Interviewer: The target is the large subunit of a bacterial molybdopterin converting factor: MAHAGRPSVDEWLQEAKRTCDLSATGMFLVHNGVVRGTSRSGDLVGGMDLSVDYERLDEIVESARLMEGITYVRAWVNEGSLAVGDDIMYVVVAGDIREHVFEALQALVKMIKTQVVKEIERPV

The starting design is a 94-residue minibinder: GYSDFAERLDSADPAFLRFYIAMVFARNRDVLGGKLRSYLKIALKLEKKIPRKKFLKLFKKLLEKLEGASEGEIVEVFEDFLEDLEREAAIAAQ

Where do they meet?

Designer: Every structure and binding effect here is a computed estimate, presumably reasonable but not measured. The site is mostly helical. Target A64, L66, M67, A107 and M111 form a nonpolar patch, bordered by charged R56, E59, E68, E103 and K110. The binder covers it mainly with helix 2, with helices 1 and 3 at the edges.

Interviewer: Each round edits the baseline, the best binder so far. Does I42E improve binding?

Designer: No, it's predicted to be roughly neutral. Neither side chain at this helix 3 position keeps contact with the target. The baseline stays, as it does unless a variant beats it.

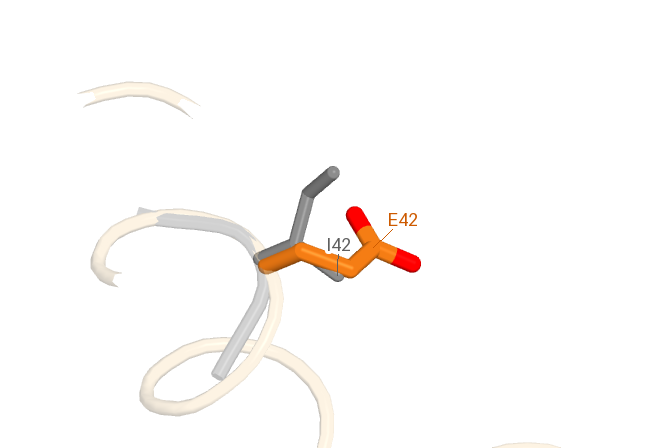
I42E, with the old side chain gray and the new one orange; target residues, blue in close-ups, are too distant to be drawn. These views use one predicted model apiece and draw its polar contacts as dashes; the text follows the consensus of the predictions, so the two can differ.

Interviewer: How does D13I with R27N compare with the baseline?

Designer: It probably underperforms. On helix 2, R27 forms a salt bridge with target E59, while the shorter, neutral asparagine makes no lasting contact. Loop position 13 goes from grazing target K110 to grazing Q106. The lost bridge is a plausible cause, but the two edits aren't separated.

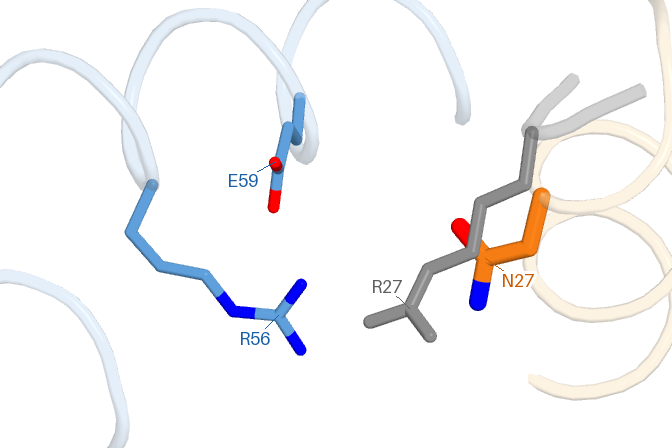
R27N, with target R56 and E59.

Interviewer: Could you check whether F19L gives the target a stronger partner?

Designer: Yes, a stronger one in the prediction, and it carries forward. On helix 2, F19 lies against target I60, S63, A64, M67, A107, L108 and M111. Leucine keeps most of that, easing away from I60 and L108. Binder D13 also gains a salt bridge with target K110. I infer that the smaller side chain lets the helix settle better.

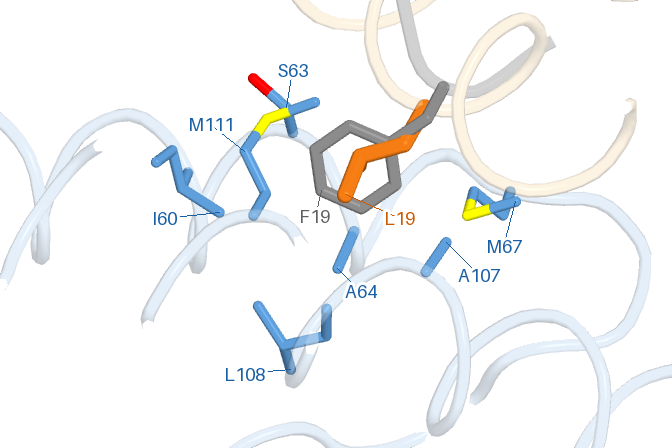
F19L, with target residues including I60, M67, L108 and M111.

Interviewer: I'd like to know how M23T compares in affinity.

Designer: It's predicted to fall short. M23 stretches from helix 2 across target R56, E59, S63 and M111. Threonine still touches E59 and hydrogen-bonds to S63, which apparently doesn't replace methionine's long nonpolar reach.

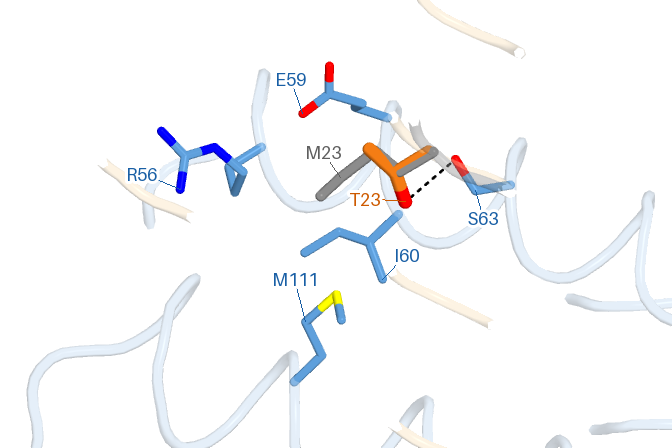
M23T, with target R56, E59, I60, S63 and M111.

Interviewer: Does R37V improve binding?

Designer: No, it's computed as about neutral. R37, on helix 3, rests against target L66, and valine loses that contact. Binder M23 picks up target I60, so the loss may be either minor or offset.

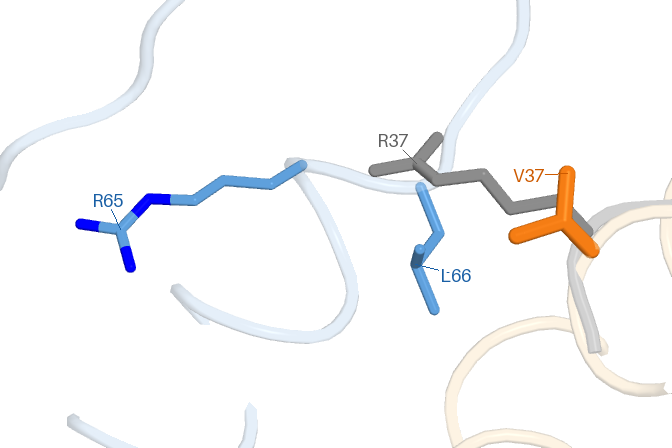
R37V, with target R65 and L66.

Interviewer: Evaluate L19V against the baseline.

Designer: It probably underperforms. Valine keeps target M67 and M111 but gives up S63, A64 and A107, and binder M23 comes off target S63 and M111. Valine seems too short to fill this nonpolar hollow.

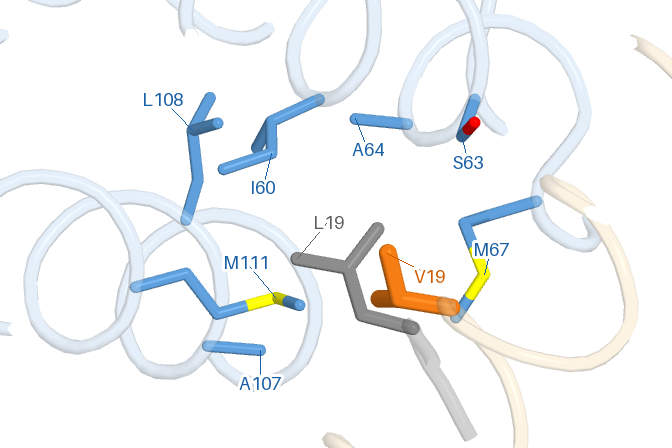
L19V, with target residues including S63, A64, M67, A107 and M111.

Interviewer: Would R8V give the target a stronger partner?

Designer: No, an equivalent one is expected. In this baseline R8, on helix 1, only brushes target T114 and Q115. Valine has no stable contact, but there seems to be little to lose.

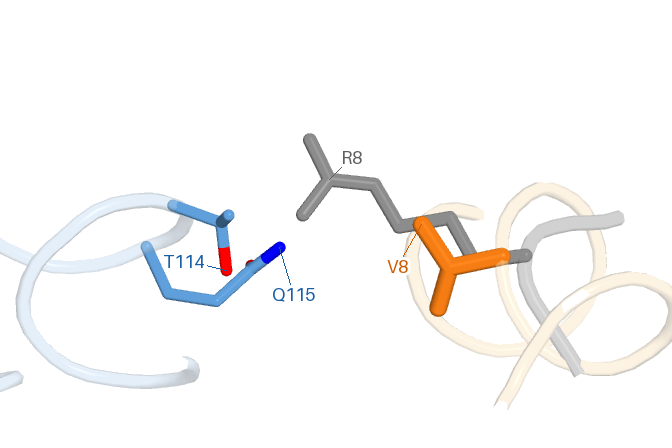
R8V, with target T114 and Q115.

Interviewer: How does the R27E variant compare in affinity?

Designer: It falls far short in the prediction. Arginine's salt bridge and packing with target E59 disappear, and binder M23 loses touch with E59 too. Target R56 is nearby, so an acid might look attractive, yet the glutamate doesn't pair with it. Repulsion from E59 probably adds to the cost of the broken bridge.

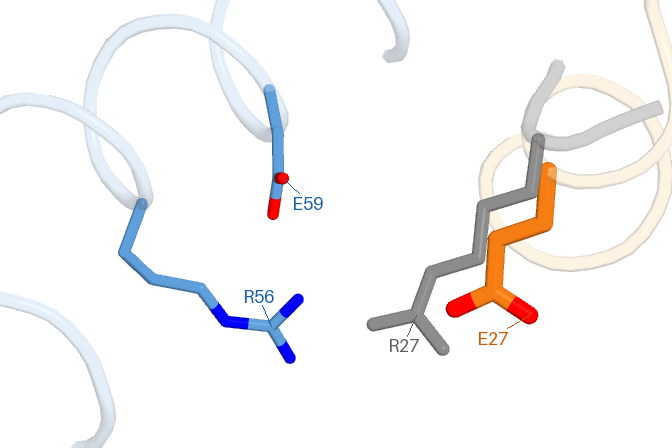
R27E, with target R56 and E59.

Interviewer: Does R8K improve binding?

Designer: No, it's modelled as roughly neutral. Lysine keeps the charge but loses the faint touch on target T114 and Q115. Since valine fares the same, charge seems to matter little here.

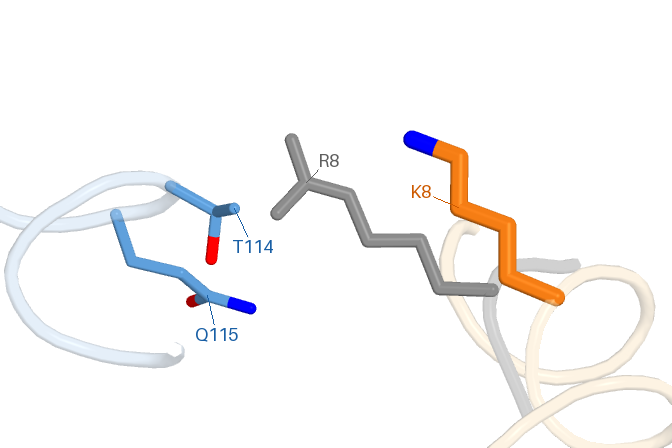
R8K, with target T114 and Q115.

Interviewer: How do you rate F5E with L19W?

Designer: It probably underperforms by a wide margin. Tryptophan reaches target A104 and L108 but drops leucine's contact with S63, and binder A22 and M23 lose S63 as well. The bulky ring may be prying helix 2 away. However, position 5 on helix 1 also becomes charged, skimming target R56 instead of Q115, and could share the blame.

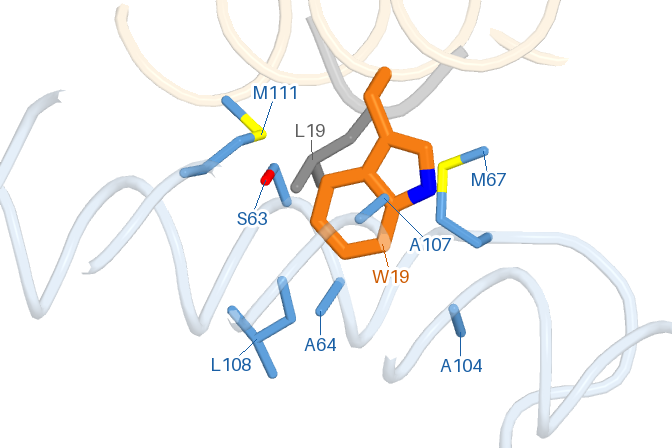
L19W, with target residues including S63, M67, A104 and L108.

Interviewer: Can you check whether A26Y makes a stronger partner?

Designer: Yes, it's predicted to, and it joins the baseline. A26, on helix 2, scarcely reaches target S63 and L66. Tyrosine lies against target E59, E62 and L66, although binder M23 loses target S63 and M111. An aromatic ring can cover both leucine and the carbon stems of glutamates, which likely explains the gain.

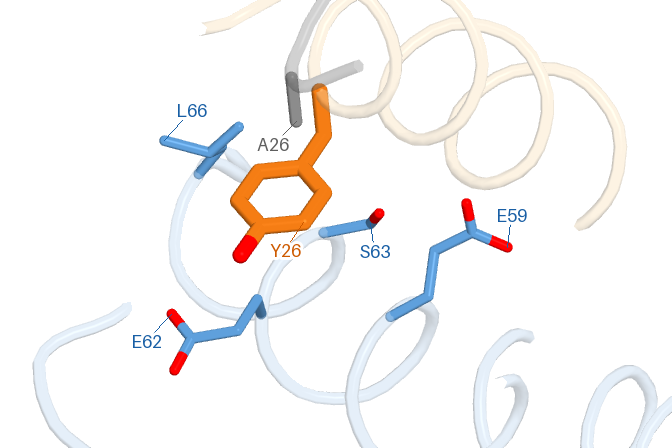
A26Y, with target E59, E62, S63 and L66.

Interviewer: What about the affinity of F16E with L40A?

Designer: It's expected to outperform the baseline, and both edits carry forward. On helix 2, glutamate keeps phenylalanine's packing against target K110 and M111 and adds a salt bridge to K110. On helix 3, alanine only grazes target L66, where leucine sat against it. Binder Y20 gains a hydrogen bond to target Q115, while binder Y26 leaves L66. The new bridge is an appealing explanation, but neither edit is seen alone.

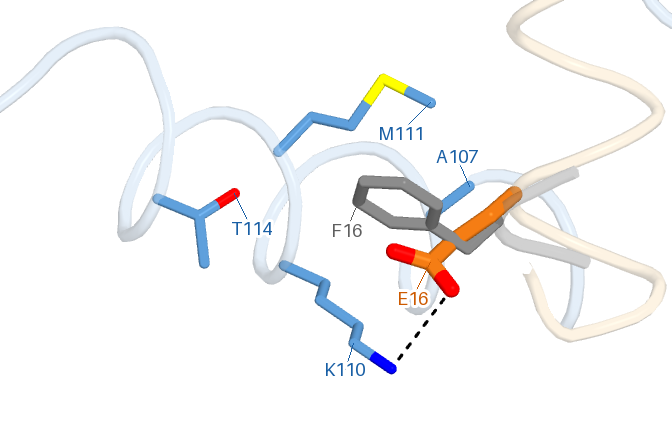
F16E, with target A107, K110, M111 and T114.

Interviewer: Does D4R with A22Y improve binding?

Designer: No, predicted binding gets worse. On helix 1, D4 has a salt bridge with target R56, whereas arginine finds no partner. On helix 2, A22 touches target S63, and tyrosine adds L66, M67 and a hydrogen bond to the E68 backbone. But binder Y26 loses target S63, and binder L36 loses target L66. Crowding, the charge reversal or both could be responsible.

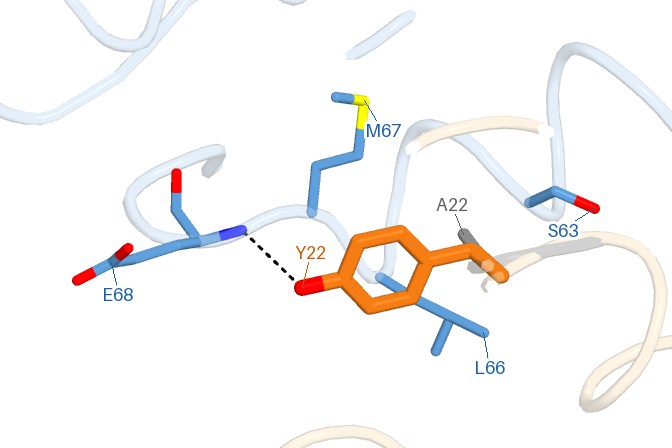
A22Y, with target S63, L66, M67 and E68.

Interviewer: Evaluate A15R with K48E.

Designer: It probably underperforms. On helix 2, A15 sits against target E103 and A107; arginine trades A107 for packing and a hydrogen bond with Q106. On helix 3, K48E turns a salt bridge with target E68 into a meeting of like charges. I suspect that repulsion, though the arginine may contribute.

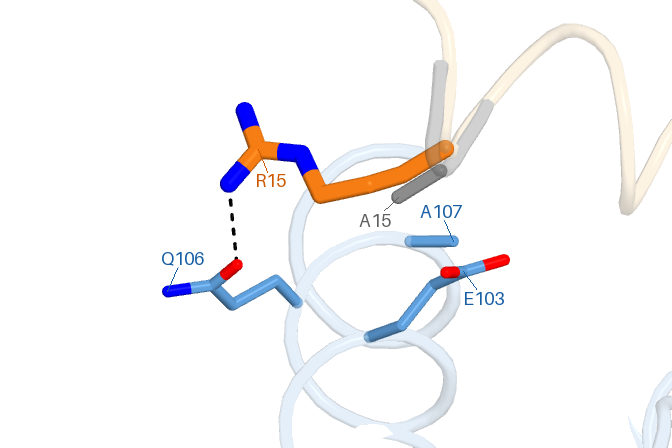
A15R, with target E103, Q106 and A107.

Interviewer: Would A15P give the target a stronger partner?

Designer: No, a comparable one by prediction. Proline keeps alanine's contacts with target E103 and A107 and adds Q106. Proline is often tolerated near the start of a helix, which may be why it costs nothing apparent here.

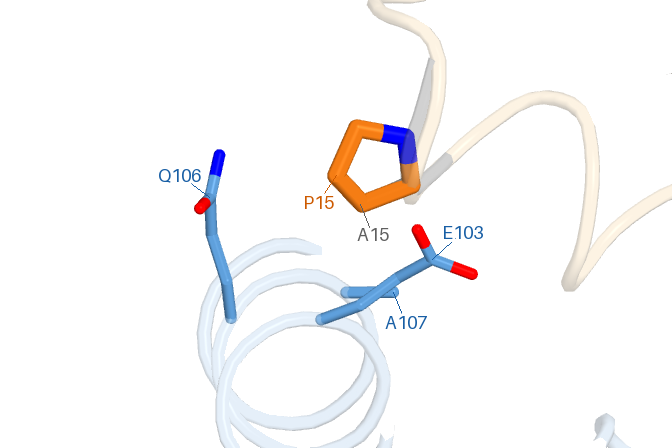
A15P, with target E103, Q106 and A107.

Interviewer: How does D4H compare in affinity?

Designer: It's computed to match the baseline closely. The salt bridge to target R56 gives way to a hydrogen bond with target Q115. Either the exchange is even or neither contact matters much.

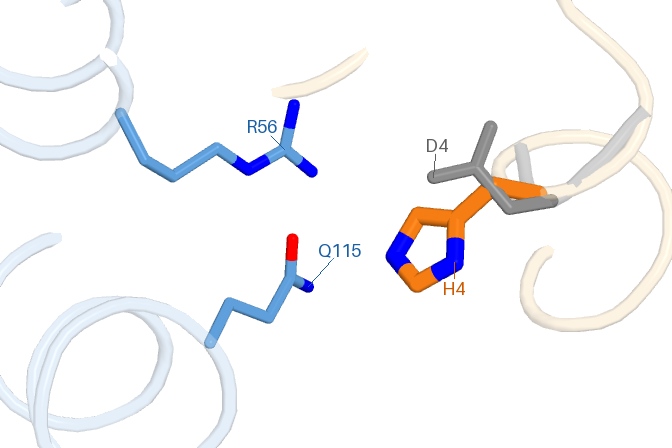
D4H, with target R56 and Q115.

Interviewer: Does A15S with G68K improve binding?

Designer: No, the prediction is roughly neutral. Serine, small like alanine, retains target E103 and A107. Binder position 68, on helix 4, has no lasting target contact before or after.

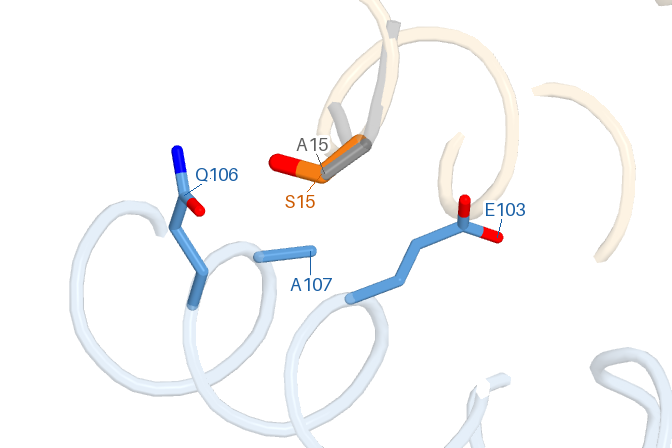
A15S, with target E103, Q106 and A107.

Interviewer: How does R18Y stand against the baseline?

Designer: It probably underperforms. R18, on helix 2, forms a salt bridge with target E103. Tyrosine leans on target M67 and E103 but offers no positive charge, so the pairing appears to be worth more than the added packing.

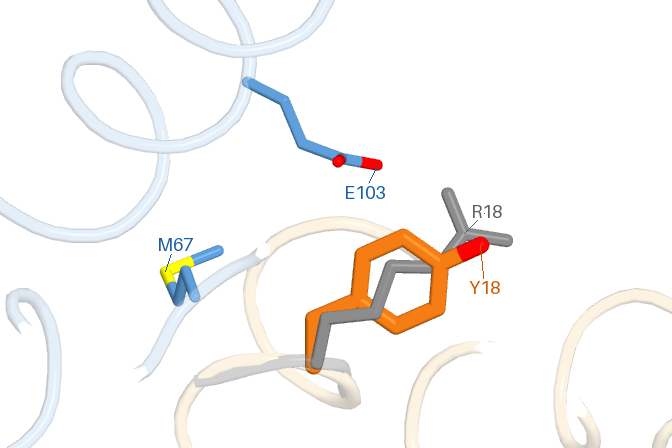
R18Y, with target M67 and E103.

Interviewer: Could you check whether A15P with E76G makes a stronger partner?

Designer: No, an equivalent one is predicted. Proline again preserves the contacts with target E103 and A107, and binder position 76, on helix 5, stays off the interface as either residue.

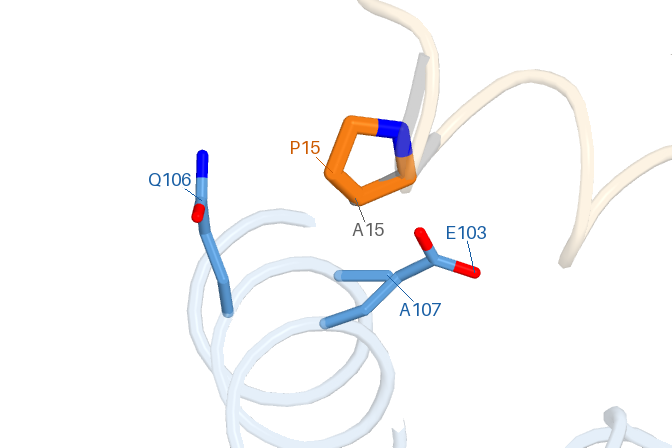
A15P, with target E103, Q106 and A107.

Interviewer: Which design is best overall?

Designer: The one carrying F16E, F19L, A26Y and L40A. It's predicted to be far better than the start, with a confidently modelled interface: GYSDFAERLDSADPAELRLYIAMVFYRNRDVLGGKLRSYAKIALKLEKKIPRKKFLKLFKKLLEKLEGASEGEIVEVFEDFLEDLEREAAIAAQ

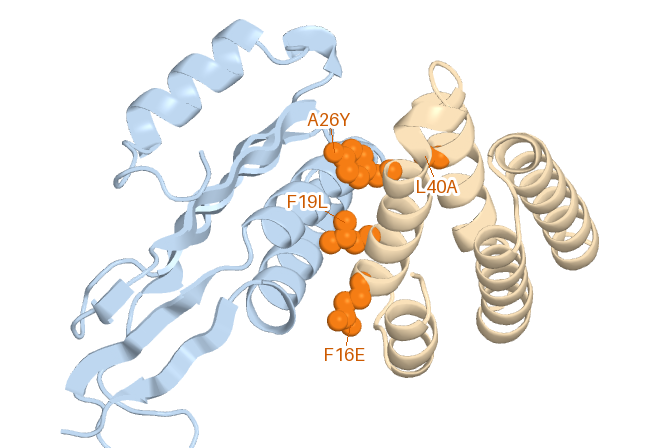
The final complex, with the target pale blue, the binder pale orange and side chains that differ from the start as orange spheres.

Interviewer: So what does this target want from a binder?

Designer: The predictions favor an interface carried by helix 2, with a well-fitted nonpolar middle. Binder position 19 prefers leucine to the larger phenylalanine or smaller valine. Position 23 prefers methionine's length to threonine, and 26 benefits from a tyrosine lying over target E59 and E62.

Around that middle, they favor complementary charges, most clearly binder R27 for target E59 and binder R18 for target E103. Binder E16 with target K110 and binder K48 with target E68 fit the pattern, though that evidence comes from paired edits. Binder position 15 accepts small residues, and 4, 8, 37 and 42 tolerate the single edits made there.

Above all, avoid an acid at binder position 27. Be wary, too, of bulky rings at 19 and 22, where reaching new target residues comes with lost contacts for their neighbors.